# A nanobody against the helix and strand of SLM4

How can a binder hold a surface where hydrocarbon side chains lie among charges, next to a strand whose backbone also offers hydrogen bonds? That was the problem posed by this site on Protein SLM4 from Cyberlindnera fabianii. Any polar group buried there has to give up water and find a partner worth the exchange.

The target sequence: MVMLVARNFDDLLRQGLTPVPTTSKIVHALTITQPSGTPLSTVTQANDTHSLTKVKMYALVAVRQGISEEVSRLEIEDKDVYCCLVPGTQLGVVAVCEKGYPQGIIIKRMRNLRENLTELKKFEIDEEYGDGY

The starting nanobody: QVQLQESGGGLVQAGGSLRLSCAASERLSSILSVGWFRQAPGREREFLAQIKTRNGRTYYAESVKDRTTISRDNAKNTVYLEMNNLNADDTGIYFCAALVRRGGSSNDYITYWGQGTQVTVSS

The predicted pose of the binder on its target:
């Protein structure tokens, strides 16, 4: 099984955590998951390491309900969780947001992440084949 | 709006088994899935098991899959959790949760939680 290299994912995911001037609400975490819901890469807000178990649980619940290229929203406990499939892969992107985080902002950020992750996958596929011959 | 009521908790001997019930106020066919979770004192809530209510497909947390069974009874609008070979680490409040599609939207979901039932495992 060819595993995507996660080193570039952390930097890309952290862009989605950037504060937005129009609200004090935050994105708690962003993660890339396998179809099982198992996380491959997770970034969280600074100094919030004890919430990682919760982030993994939210991601699992969101992915297990089924994901598509369209961004889906799941209200769970006191969080709004967004997820979508990265086209041409079996990978999901999941954002765990404070309840009431602006939907338009996070949906746009999720779409941008999806497109950027799609481009990174294309580059890694080309590099892999070129390296062999 | 879905209301959930857990039952079947209580004191259980180490090495014993538990069988919890989650009764739903709506038909299970109107619910996408029901999951069981637990929260030990001082710890965060963790996932245990899930059942898709229409097709019966199940999923289990790796840490408990070898001793845990989730099942349903559509006629009673009830989902069950059975867990064997209990130990002290299984002590906690057990919750069921129902995943429901919000309104008519295919991309918007909400969870409803029960109040929880206490399970205490004694040595």
């Amino acid at each position: 099984m060819v595993m995507l290299v996660a080193r570039n994912f952390d930097d890309l995911l952290r862009q989605g955590l950037t504060p937005v001037p129009t609200t004090s609400k935050i994105v708690h975490a962003l993660t890339i998951t396998q179809p099982s819901g198992t996380p491959l890469s997770t970034v969280t807000q600074a100094n919030d390491t004890h919430s990682l178990t919760k982030v993994k649980m939210y991601a699992l619940v969101a992915v297990r309900q089924g994901i598509s290229e369209e961004v889906s929203r799941l209200e769970i406990e006191d969080k709004d969780v967004y997820c979508c499939l990265v086209p041409g892969t079996q990978l999901g992107v999941v954002a765990v947001c404070e309840k009431g985080y602006p939907q338009g902002i996070i949906i746009k950020r999720m779409r941008n992440l999806r497109e950027n992750l799609t481009e990174l996958k294309k580059f890694e596929i080309d590099e892999e084949y070129g390296d062999g011959y | 709006q879905v209301q959930l009521q857990e039952s079947g908790g209580g004191l259980v001997q180490a090495g014993g088994s538990l069988r919890l019930s989650c009764a739903a106020s709506e038909r299970l066919s109107s619910i996408l899935s029901v999951g069981w979770f637990r929260q030990a004192p001082g710890r965060e809530r963790e996932f245990l098991a899930q059942i898709k209510t229409r097709n019966g497909r199940t999923y289990y947390a790796e840490s408990v899959k070898d001793r845990t069974t989730i099942s349903r009874d559509n006629a009673k609008n009830t989902v069950y959790l059975e867990m064997n070979n209990l130990n002290a680490d299984d002590t906690g409040i057990y919750f069921c949760a129902a995943l429901v599609r919000r309104g008519g939207s295919s991309n918007d979901y909400i969870t409803y939680w029960g109040q929880g039932t206490q399970v205490t495992v004694s040595s």

Numbering runs sequentially along each chain, without an antibody scheme. All structures and changes in binding described here came from a computational model, and none was observed experimentally.

In the starting complex, the nanobody's framework and CDR2 faced a target helix carrying M57, L60, V61, R64 and Q65. Its CDR3 ran alongside the target strand from S72 to I76, pairing backbone to backbone with R73 and E75. Each candidate was made from the incumbent, the best design so far, and compared with it.

## CDR3 along the target strand

The first candidate, T111V in CDR3, far outperformed the starting design in silico. Threonine had rested against the target's I76 and hydrogen-bonded to the backbone of E75 through both its main chain and its hydroxyl. Valine kept the packing and the main-chain bond. It has nearly the same shape, with a methyl for the hydroxyl, so this spot probably suited hydrocarbon better than a polar group. V111 was carried forward.

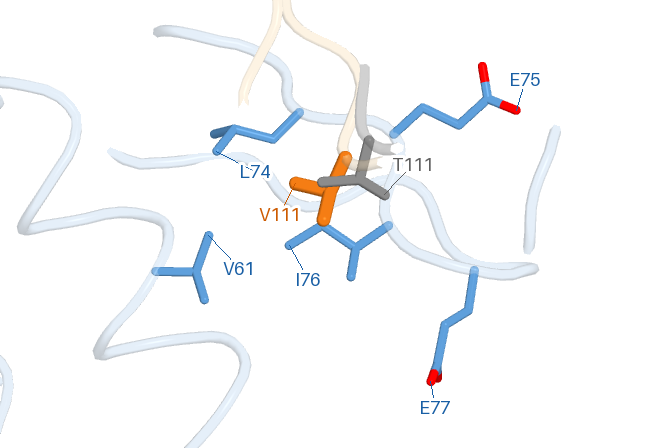
T111V near the target's L74, E75 and I76, with the old side chain gray, the new one orange and target residues blue. Only one of the repeated predictions is pictured each time, with dashes for its possible hydrogen bonds; the text goes by what most predictions agree on, which may be fewer bonds.

D108V, earlier in the same loop, was expected to reduce affinity. Aspartate had formed a salt bridge with the target's R73, whereas valine only grazed R73 and E75. It apparently gave up an interaction and offered little in return.

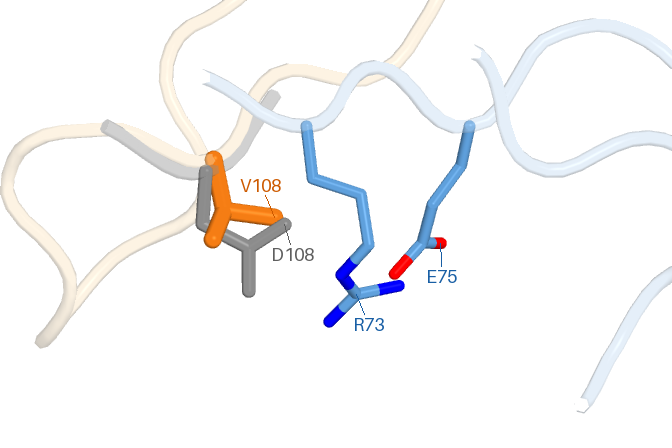
D108V beside the target's R73 and E75.

With I110N, also in CDR3, the candidate came out far behind in the prediction. Isoleucine had lain against the target's E75, and asparagine hardly reached it. Glutamate has a hydrocarbon stem beneath its charge, which a nonpolar neighbor may cover better than a small amide can.

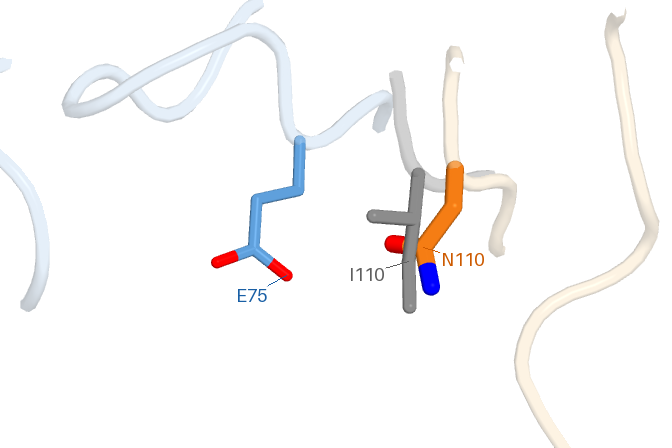
I110N beside the target's E75.

## CDR2 facing the helix

Y59E left predicted affinity about unchanged. The CDR2 tyrosine had leaned on the target's R64, and glutamate formed a salt bridge with it instead. Water competes strongly for charges, so the ion pair may have been worth no more than the ring contact. The incumbent kept Y59.

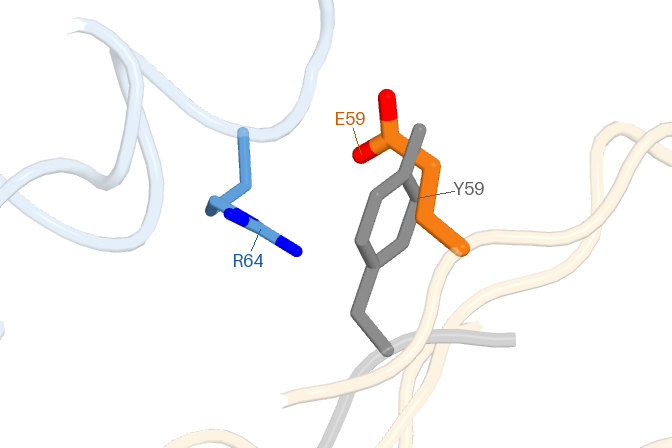
Y59E beside the target's R64.

## CDR3 between helix and strand

The next candidate combined two CDR3 substitutions, L99I and N107P, and was expected to be a stronger binder. Isoleucine met the target's Q65 as leucine had. Proline preserved asparagine's contact with S72 and backbone bond to R73, added contact with E70, and may have stiffened the loop. The binder's V111 also gained contact with the target's L74. This comparison could not divide the credit, and both substitutions entered the incumbent.

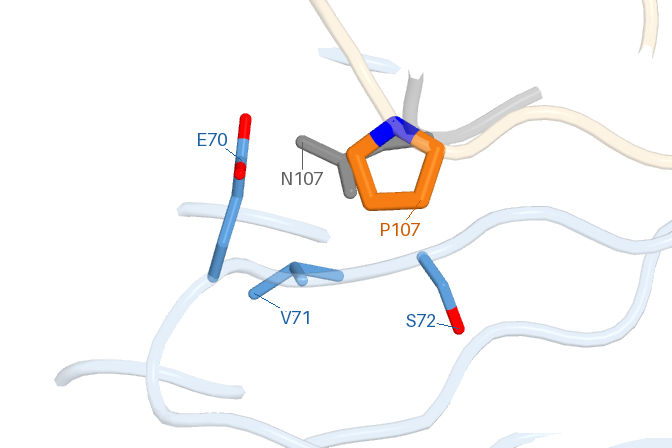
N107P with the target's E70, V71 and S72.

Y109R, in the middle of the paired CDR3 segment, underperformed badly in silico. Tyrosine had nestled against the target's Q65 and L74 while its backbone bonded to R73 and E75. Arginine retained all of this and added a hydrogen bond to the backbone of A62, although the binder's P107 lost its backbone bond to R73. A charge in place of a ring beside leucine was plausibly costly.

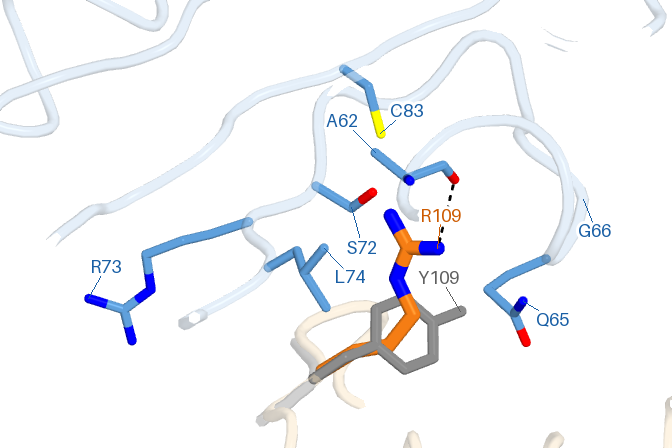
Y109R among the target's A62, Q65, R73 and L74.

Together, R102G and D108G in CDR3 were expected to give a weaker binder. The binder's R102 had formed a salt bridge with the target's E75, though it also sat near the like charge of R73, and D108 had paired with R73. The glycines left almost no contact. Lost interactions or a floppier loop could have been responsible, and neither substitution could be blamed alone.

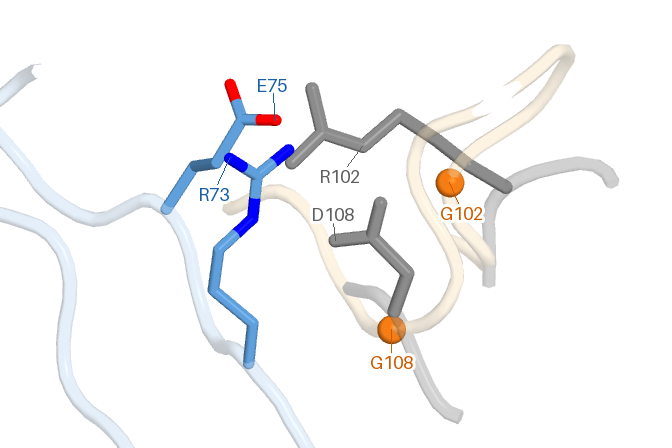
R102G and D108G near the target's R73 and E75.

I110V came out level with the incumbent in the prediction and was not kept. Valine still lay against the target's E75, suggesting that a shorter side chain sufficed if it remained nonpolar.

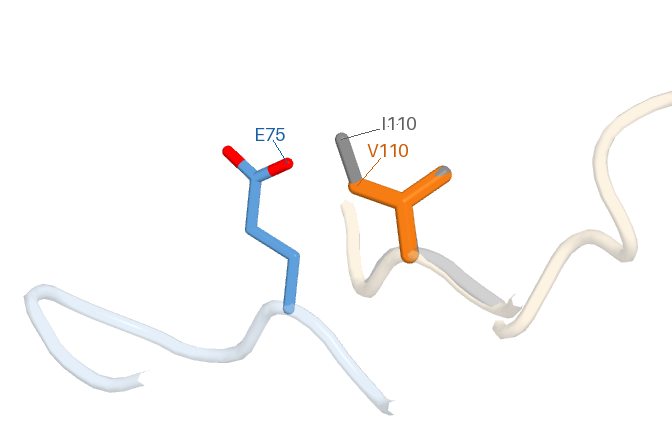
I110V beside the target's E75.

The pair D108W and Y109K was expected to reduce affinity sharply. Tryptophan touched the target's R73 but could not replace the salt bridge. Lysine retained tyrosine's contacts with Q65 and L74 and its backbone bonds. A positive charge at 109 echoed the arginine result, but the tryptophan may have contributed too.

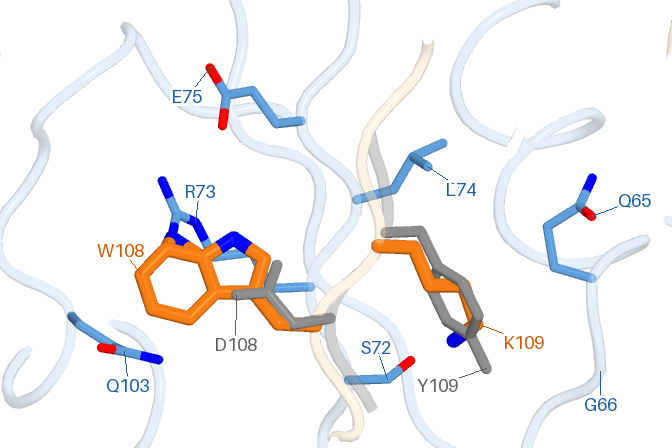
D108W and Y109K with the target's Q65, R73, L74 and E75.

## The CDR3 side chains at R73 and E75

D108H outperformed the incumbent in silico. Histidine gave up the salt bridge to the target's R73, but lay against both R73 and E75 and hydrogen-bonded to E75. Meanwhile the binder's R102 drew away from the like charge of R73 and stopped packing against E75. A polar ring engaging both target side chains seemed to serve better than a carboxylate attracted to one and repelled by the other. H108 was carried forward.

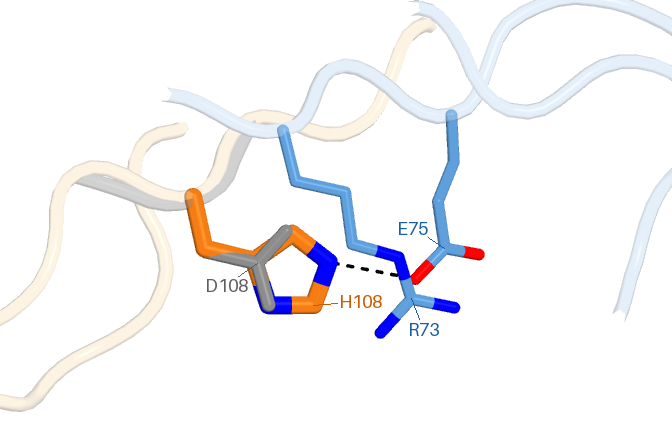
D108H with the target's R73 and E75.

I110L made no appreciable difference to predicted affinity, and isoleucine stayed. Leucine covered the target's E75 as well, so the position appeared indifferent to where the hydrocarbon branched.

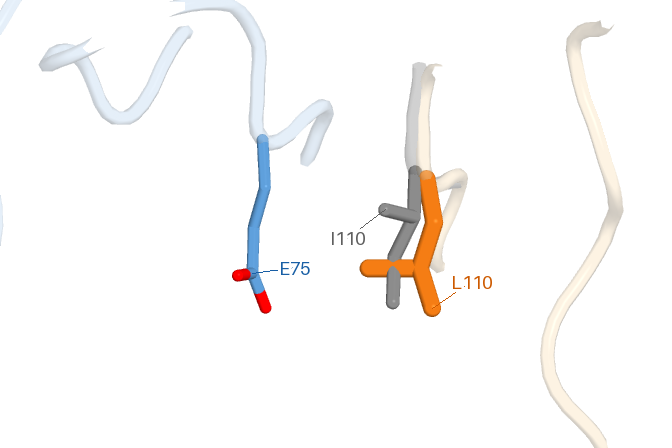
I110L beside the target's E75.

The H108Y candidate also tied with the incumbent in silico. Tyrosine reproduced the contacts with the target's R73 and E75, including the hydrogen bond to E75. That supported the idea that a ring able to donate a hydrogen bond suited this position. Histidine remained in place.

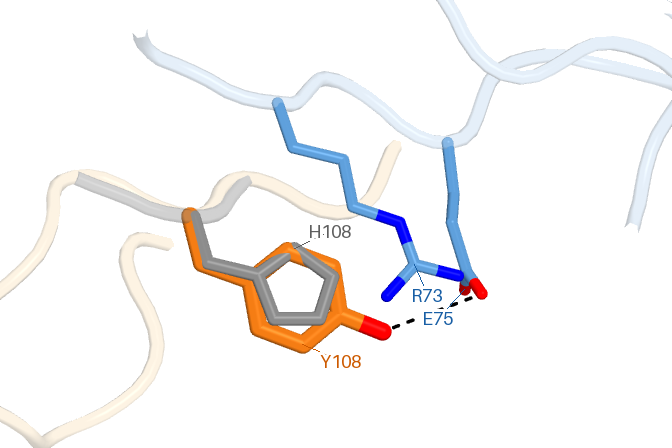
H108Y with the target's R73 and E75.

## Along the helix and the adjoining strand

Y109R, now tried alongside H108, was expected to be a much weaker binder. Arginine held the backbone pairing and the contact with the target's Q65, but lost L74, and the binder's Q50 lost its hydrogen bond to Q65. New polar contacts elsewhere, including a salt bridge from the binder's K52 to the target's D131, evidently did not compensate. Arginine had fared poorly with or without the L74 contact, which pointed to the side chain's own chemistry.

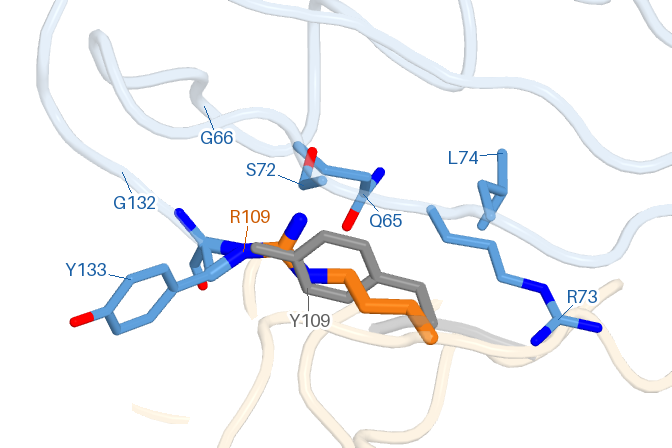
Y109R among the target's Q65, S72, R73 and L74.

In CDR2, Y59W came out even in the prediction and was set aside. Tryptophan kept tyrosine's contact with the target's R64 and extended to L60, but the binder's framework F47 lost its own contact with L60. One contact may simply have replaced another.

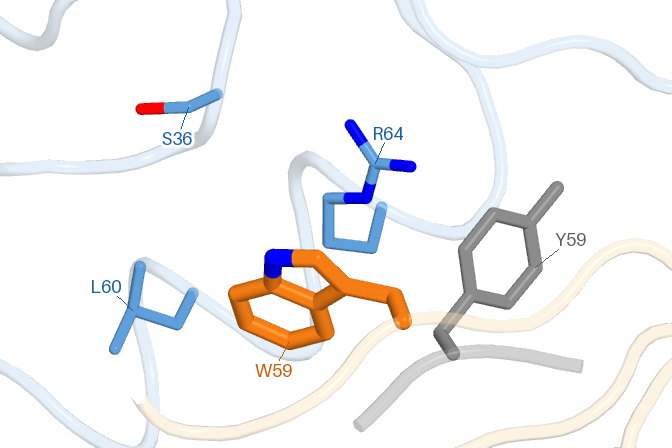
Y59W with the target's S36, L60 and R64.

Combining P107T with V111H in CDR3 was expected to leave affinity much as it was, and neither was adopted. Threonine retained contact with the target's E70 but not S72, while histidine retained I76 but not L74. Both kept their backbone bonds, and the binder's I99 picked up L74. The substitutions might have offset each other, but the tie cautioned against assuming that position 111 had to be purely nonpolar.

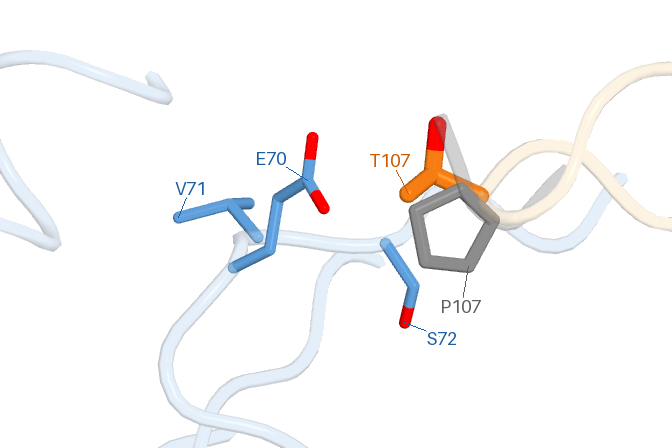
P107T with the target's E70, V71 and S72.

Y109W underperformed in silico. Tryptophan preserved the backbone pairing and still met the target's Q65, but no longer lay against L74. The binder also lost its Q50 hydrogen bond to Q65 and its framework E44 salt bridge to K54. Aromatic character alone seemed insufficient, perhaps because the larger ring fitted less well between helix and strand.

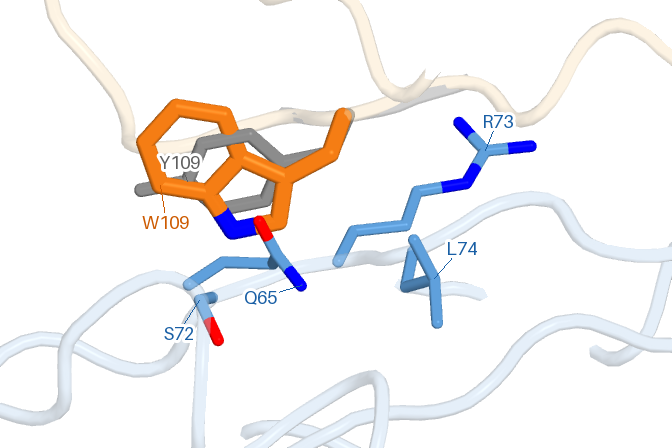
Y109W among the target's Q65, S72, R73 and L74.

A candidate carrying S106H and P107Y in CDR3 came out behind in the prediction. Serine had only brushed the target's E70, and histidine found no lasting partner. Tyrosine kept proline's contacts with E70 and S72 and the backbone bond to R73. These contacts did little to explain the decline, which could have come from either substitution.

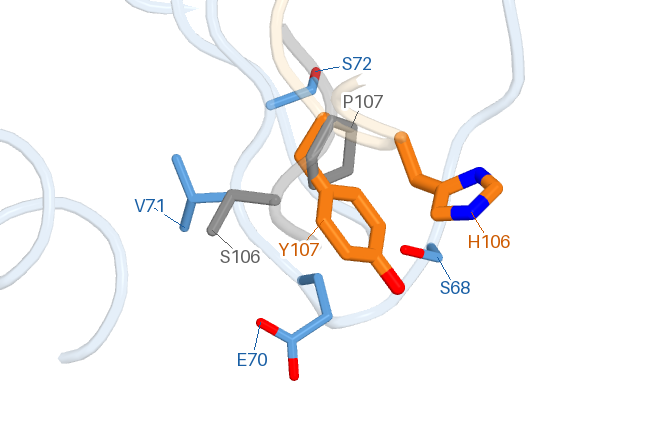
S106H and P107Y near the target's S68, E70, V71 and S72.

I99L, which restored the original CDR3 leucine, was expected to reduce affinity greatly. Both isomers touched the target's Q65, but with leucine the binder's V111 lost contact with L74, and its framework W113 lost I76. Isoleucine branches closer to the backbone and may have helped seat these neighbors against the strand. This reversal isolated position 99 and suggested that L99I had contributed to the earlier joint gain.

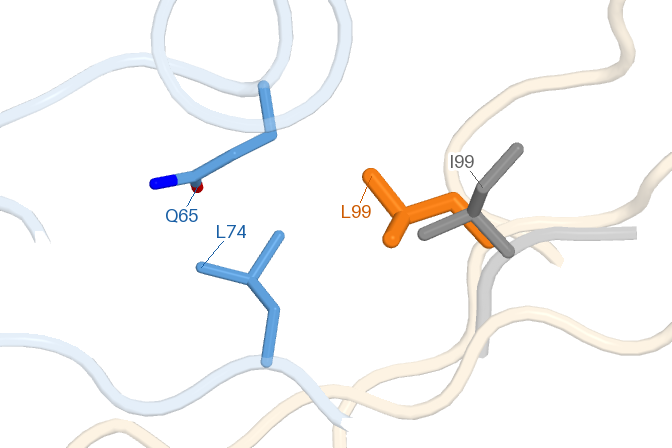
I99L with the target's Q65 and L74.

## The interface as a whole

The best design overall carried T111V, L99I, N107P and D108H. It came out far ahead of the starting nanobody in the prediction, with a confidently modelled interface.

Its sequence: QVQLQESGGGLVQAGGSLRLSCAASERLSSILSVGWFRQAPGREREFLAQIKTRNGRTYYAESVKDRTTISRDNAKNTVYLEMNNLNADDTGIYFCAAIVRRGGSSPHYIVYWGQGTQVTVSS

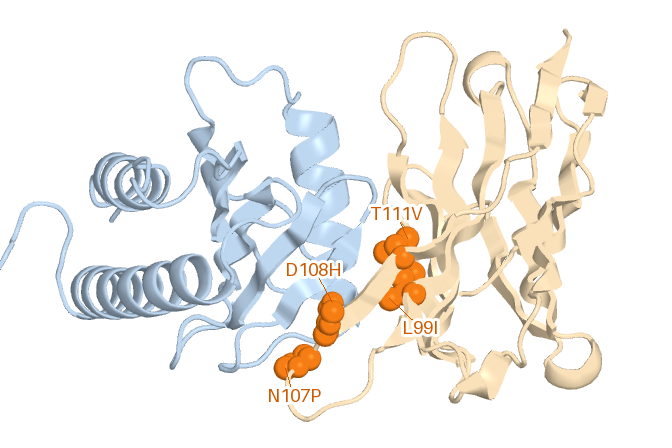
The final complex, with the target pale blue, the binder pale orange and side chains that differ from the start as orange spheres.

What did this target want? The predictions favored a CDR3 paired through its backbone with the target's R73 and E75, with tyrosine at binder position 109 against Q65 and L74, and isoleucine at 99. They favored valine over threonine at 111, beside L74 and I76. Around R73 and E75, they preferred histidine or tyrosine at 108 and isoleucine, valine or leucine at 110. Proline suited 107, although its separate contribution remained unresolved.

On the helix, the binder's F37 and F47 covered M57, V61 and L60, while S33, Q50 and K52 hydrogen-bonded to Q65. None of these was varied. Position 59 accepted tyrosine, tryptophan or glutamate alike.

The predictions argued against a positive charge or tryptophan at 109, asparagine at 110, leucine at 99, and side chains at 108 that scarcely reached the target. Overall, they favored a close side-chain fit along the paired strand over additional salt bridges.